# Reshaping a nanobody against a single-stranded DNA-binding protein

Our target is a single-stranded DNA-binding protein from Actinomycetes: MSIQTRDAGAGFIATDPQLTTSESGRARFYARFGQEHFRKEDDGSFTKLETSFHHLVMFGKSAEHAAERFAKGDNFIADGYVRTSTYEKEGGMVESEEFVASRIGHDAARTRYEVDRSPRRDAVNASSFAPPAARSAPATVGL

Our starting binder is a nanobody, numbered sequentially along its chain: QVQLQESGGGLVQPGGSLRLSCAASGTIDLFGYAGWYRQAPGKERELVASIANSGKTYYAESVEGRFTISRDNVKNTLYLQMNSLKPEDTAMYYCRDQITGSWGQGTQVTVSS

Every structure here is generated by a model, and every effect on binding is predicted from those structures rather than measured.

## Round 1

A52S, N53F, Q98D and I99L in the binder, compared with the starting baseline, produce looser predicted binding. In CDR3, Q98 originally rests against the target's F53, while I99 touches the target's A14, T15, R32 and F53. The CDR2 positions, 52 and 53, contribute little contact. The variant has no reliable pose, so we cannot say which contacts survive.

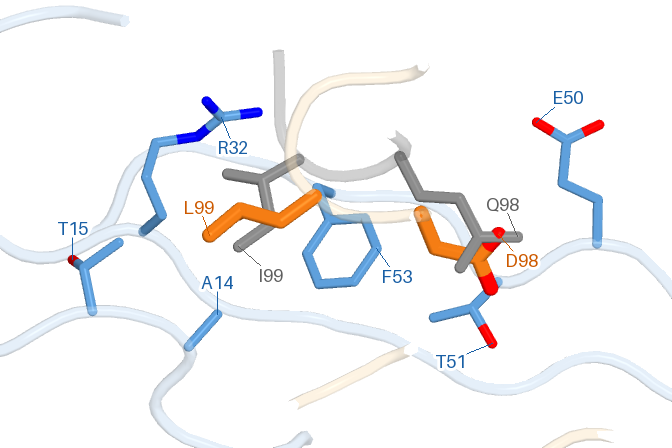
Binder replacements I99L and Q98D near target A14, T15, R32 and F53, with old side chains gray, new ones orange and target residues blue. Here and below, any dashes link polar atoms that lie close in one sampled model; the text goes by what most predictions agree on, which may be fewer bonds.

## Round 2

With A52F, N53F and K56R, the modelled complex seems more loosely bound. All three lie in CDR2, where N53 only grazes the target's K72 and the others have no steady partner. Larger side chains could reach farther, but no dependable arrangement emerges, and the old contacts don't explain the decline.

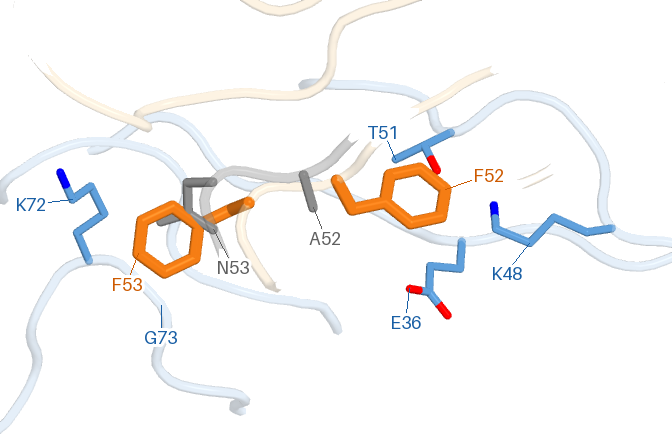
N53F and A52F, shown with target E36, K48, K72 and G73.

## Round 3

The prediction for I28S, Q98D and T100S: impaired binding to the target. In the baseline, CDR1's I28 has no lasting contact and CDR3's T100 just brushes the target's R32. Q98D puts a charge where glutamine meets the target's F53, but with the pose uncertain, we cannot single it out. We keep the starting design.

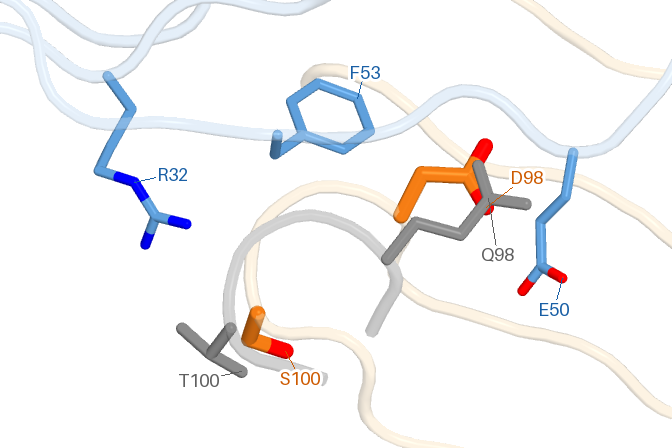
Q98D and T100S beside target R32, E50 and F53.

## Round 4

Y33N, Y58I, R96K and I99L, set against the baseline, produce looser predicted binding. Look at Y33 in CDR1: its ring lies against the target's F12, A14 and F53, a nonpolar patch that a small, polar asparagine would cover poorly. That is a plausible cause, although R96, salt-bridged to the target's E50, changes too. The model cannot place this variant with confidence.

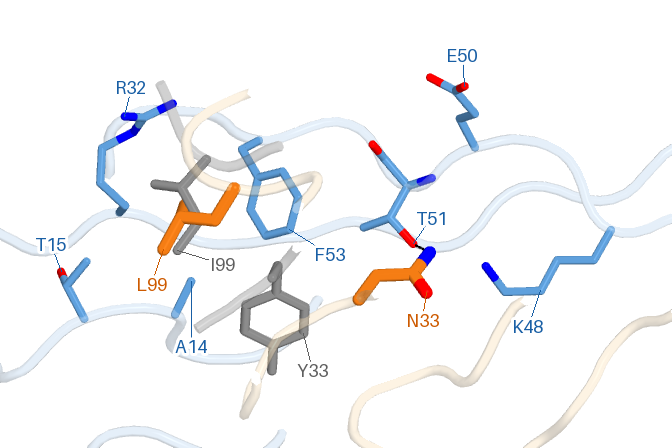
I99L and Y33N, with target A14, T15, R32 and F53.

## Round 5

With G32D, N53F and T100S, the modelled complex seems more tightly bound. In CDR1, a glycine without steady contact becomes an aspartate salt-bridged to the target's K72. The binder's new F53 leans on that same lysine, which asparagine hardly reached. Lysine offers both a charged tip and a hydrocarbon stem, so acid and ring may complement each other.

Meanwhile, S100 loses threonine's faint contact, and the binder's D29 comes near the target's like-charged D16. We cannot divide the credit, and all three replacements enter the baseline.

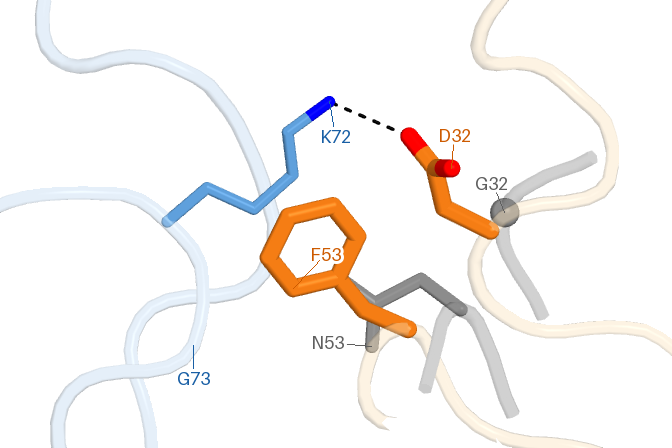
N53F and G32D next to target K72 and G73.

## Round 6

The prediction for F53L, R96G and Q98L in the binder: greatly impaired binding. Glycine cannot replace R96's salt bridge to the target's E50, and leucine removes the ring from the target's K72. Q98's contact with the target's F53 is altered as well. Any of these could matter, and no trustworthy pose remains to tell us.

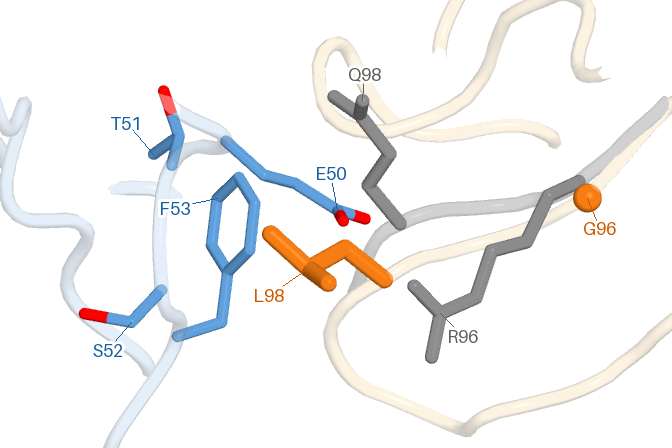
Q98L and R96G laid onto the baseline pose, near target E50 and F53.

## Round 7

Y33N, F53N and Y58R in the binder, compared with the baseline, produce much looser predicted binding. Three aromatic side chains go at once. They include CDR2's Y58, which in this baseline rests on the target's K48 and hydrogen-bonds to its backbone. Arginine might be repelled by that lysine, but the placement is too uncertain to check.

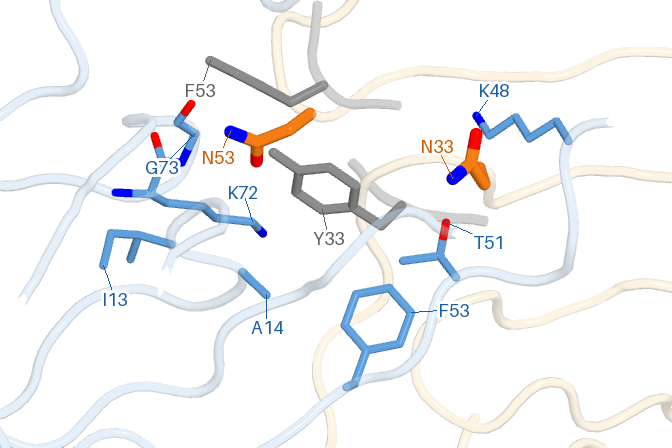
Y33N and F53N, with target A14, K48, F53 and K72.

## Round 8

With the binder replacements Y33H, F53A and R96S, the modelled complex seems far more loosely bound. Histidine offers the target's nonpolar patch a smaller, more polar ring. Alanine has little surface for the target's K72, and serine has no charge for its E50. The binder finds no settled position, perhaps because several footholds weaken together.

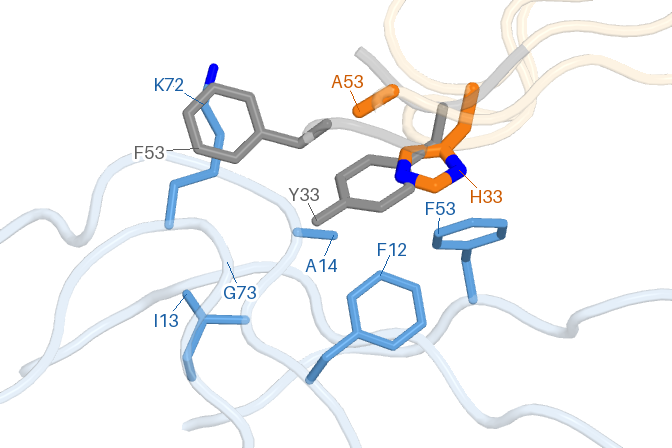
Y33H and F53A alongside target F12, A14, F53 and K72.

## Round 9

The prediction for S50E, Y58L and R96L: severely impaired binding. The binder's S50, in CDR2, only skims the target's K48, and glutamate could in principle pair with it. But the leucines can supply neither Y58's hydrogen bond nor R96's salt bridge to the target's E50. Without a credible pose, we have no evidence that a new pair forms.

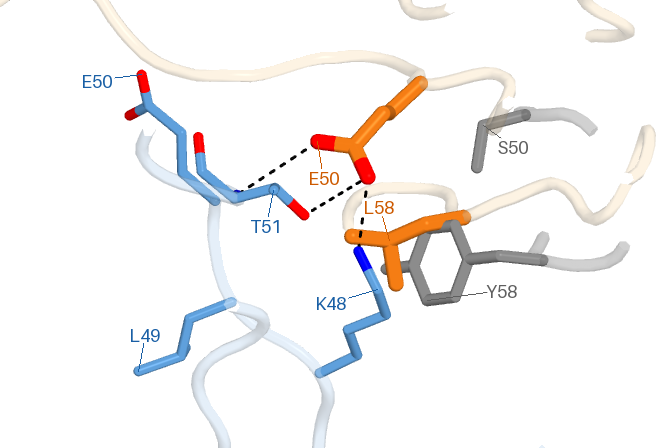
Y58L and S50E near target K48, L49 and E50.

## Round 10

D29N, Y33F, R96Y and Q98T, relative to the baseline, produce much looser predicted binding. Neutralizing CDR1's D29 removes its charge conflict with the target's D16, but also a salt bridge it makes to the target's K72. Y33F keeps a ring, while R96Y gives up the charge facing the target's E50. The pose is unresolved, so lost charge pairing is only a possible explanation.

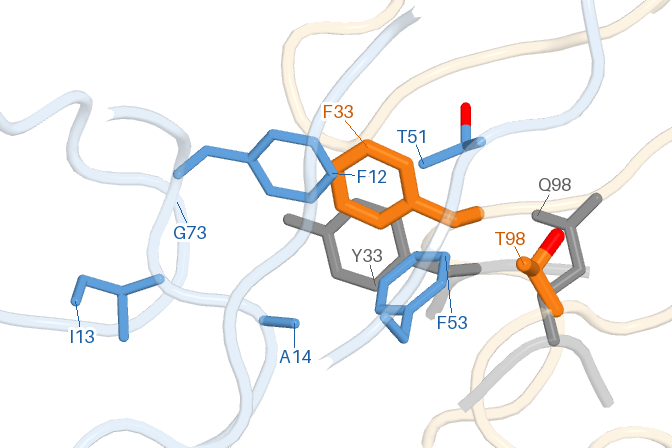
Y33F and Q98T, with target F12, A14 and F53.

## Round 11

With A52F, K56R and I99L, the modelled complex seems more tightly bound. Two idle CDR2 positions find partners: F52 settles against the target's F12 and E36, and R56 forms a salt bridge with E36. L99 touches the target's T15, R32 and F53, giving up isoleucine's contact with A14. The binder's Y33 gains a hydrogen bond to that alanine's backbone, while D29 loses both its salt bridge and its charge conflict.

The added CDR2 contacts plausibly help, and we carry all three replacements forward. Notice that A52F and K56R also accompanied a decline in round 2, so their value seems to depend on the surrounding sequence.

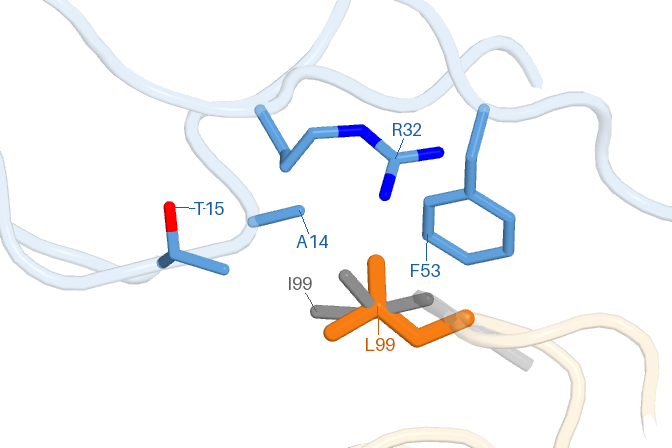
I99L beside target A14, T15, R32 and F53.

## Round 12

The prediction for D32E, Y33D and Y58S: greatly impaired binding. D32E keeps the charge that pairs with the target's K72, on a longer arm. The harsher change is probably Y33D, which offers a charge to the nonpolar patch, though Y58S also strips a ring from the target's K48. No convincing pose is found.

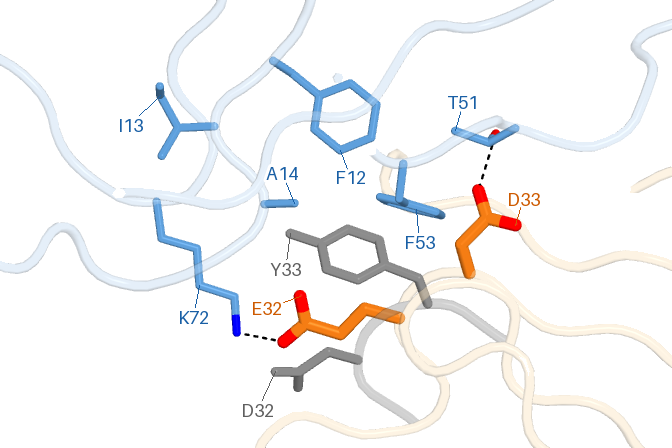
Y33D and D32E, with target F12, A14, F53 and K72.

## Round 13

F53W, Y58D, R96K and Q98D in the binder, compared with the baseline, produce tighter predicted binding. Tryptophan covers the target's K72 and G73, as phenylalanine did, with a broader ring. D58 trades tyrosine's packing and backbone hydrogen bond for a salt bridge to the target's K48. K96 preserves the bridge to the target's E50, and D98 stays against the target's F53.

There are possible costs: the binder's D58, D98 and R56 sit near like charges on the target's E36, E50 and K48, respectively. Each also has a favorable contact, which may compensate. The four replacements join the baseline as a group.

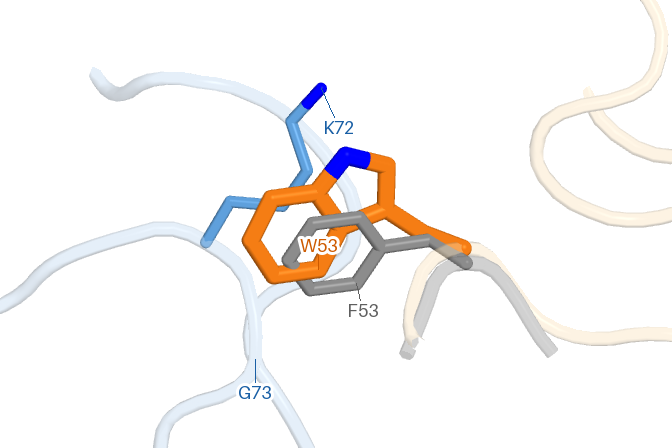
F53W against target K72 and G73.

## Round 14

With Y33Q, S50E, W53Q and L99Y, the modelled complex seems far more loosely bound. Flexible, polar glutamines replace the rings lying on the target's nonpolar patch and its K72. Tyrosine may also crowd the space that L99 fills among the target's T15, R32 and F53. These remain inferences, because the model offers no firm pose.

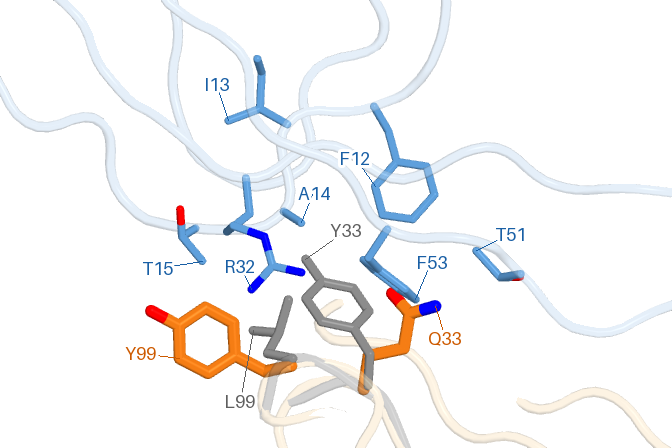
L99Y and Y33Q laid onto the baseline pose, with target F12, T15, R32 and F53.

## Round 15

The prediction for D32Y, Y33D and F52L: sharply impaired binding. Tyrosine at 32 cannot form a salt bridge with the target's K72. Moving the acid to 33 is unlikely to substitute, since that position faces nonpolar side chains. With F52L, the target's F12 loses both binder rings that touched it. The variant's placement is unreliable.

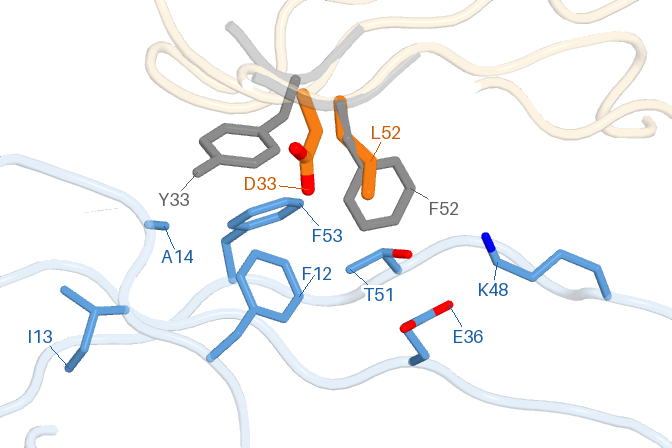
Y33D and F52L laid onto the baseline pose, near target F12, A14, E36 and F53.

## Round 16

D32E, R56S, D58Y and L99D, measured against the baseline in the model, produce much looser predicted binding. R56S and D58Y remove the charges paired with the target's E36 and K48. Aspartate at 99 might seem suited to the target's R32, but leucine's hydrogen bond there involves backbone, and its side chain provides nonpolar packing. No clear pose lets us separate these effects.

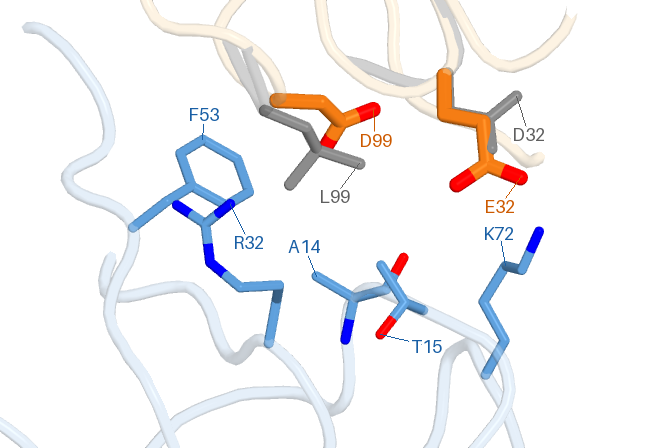
L99D and D32E laid onto the baseline pose, with target T15, R32, F53 and K72.

## Round 17

With Y33F, F52M, D98N and L99F, the modelled complex seems far more loosely bound. These look like mild changes, and D98N even removes a charge conflict with the target's E50. Yet Y33F deletes the hydroxyl that probably bonds to the target's A14 backbone, and the shapes at 52 and 99 change. The pose becomes doubtful, suggesting that hydrophobicity alone is not enough.

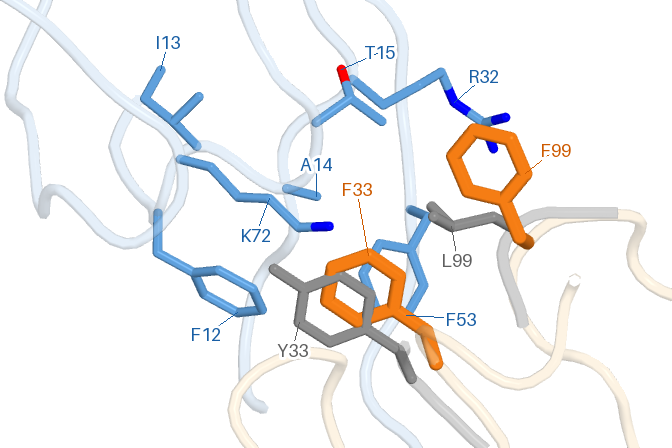
Y33F and L99F among target F12, A14, R32 and F53.

## Round 18

The prediction for F52H, D58Y and K96R: greatly impaired binding. Here we can inspect the new contacts. H52 only brushes the target's F12, whereas phenylalanine rested on both F12 and E36. Y58 exchanges the salt bridge to the target's K48 for packing and a backbone hydrogen bond. R96 still pairs with the target's E50, and D98's conflict there disappears.

Earlier baselines accommodated Y58 and R96, so suspicion falls on the histidine, although these reversions may also undo some of the gain from round 13.

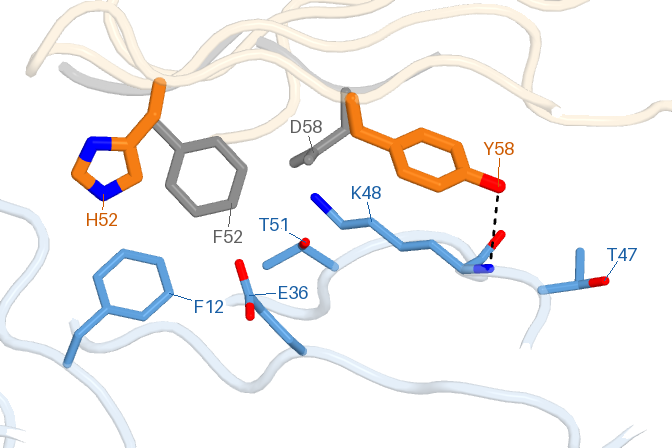
F52H and D58Y, with target F12, E36 and K48.

## What the target asks of a binder

The best design is the baseline from round 13. It is predicted to bind far better than the start, with moderate confidence in its interface: QVQLQESGGGLVQPGGSLRLSCAASGTIDLFDYAGWYRQAPGKERELVASIFWSGRTDYAESVEGRFTISRDNVKNTLYLQMNSLKPEDTAMYYCKDDLSGSWGQGTQVTVSS

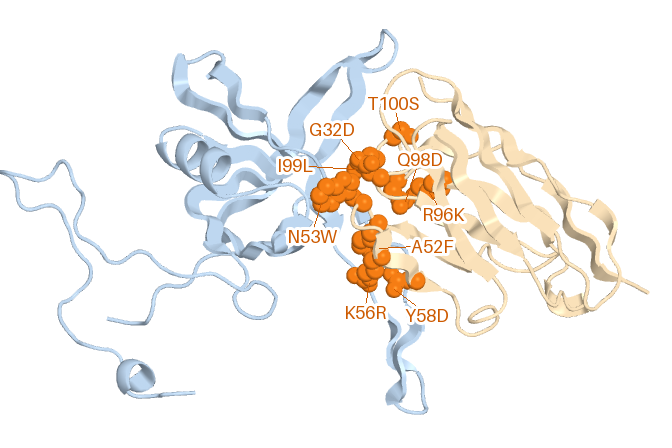
The final complex, with the target pale blue, the binder pale orange and side chains that differ from the start as orange spheres.

The predictions favor well-fitted rings and a branched nonpolar side chain. The binder's Y33 covers the target's F12, A14 and F53, with F52 joining it on F12. L99 fits against the target's T15, R32 and F53. At binder position 53, phenylalanine or tryptophan suits the target's K72 and G73.

They also favor complementary charges: the binder's D32 for the target's K72, R56 for E36, D58 for K48, and lysine or arginine at 96 for E50. The binder's framework Y37 adds packing against E50, and D98 touches the target's F53 despite a nearby like charge.

The changes to avoid are replacing Y33, putting smaller or polar side chains in place of the rings at 52 and 53, and removing the positive charge at 96. Because replacements always came in groups, these are patterns across designs, with no single residue's contribution isolated. Overall, the predictions favor preserving the nonpolar contacts while pairing the charges around them.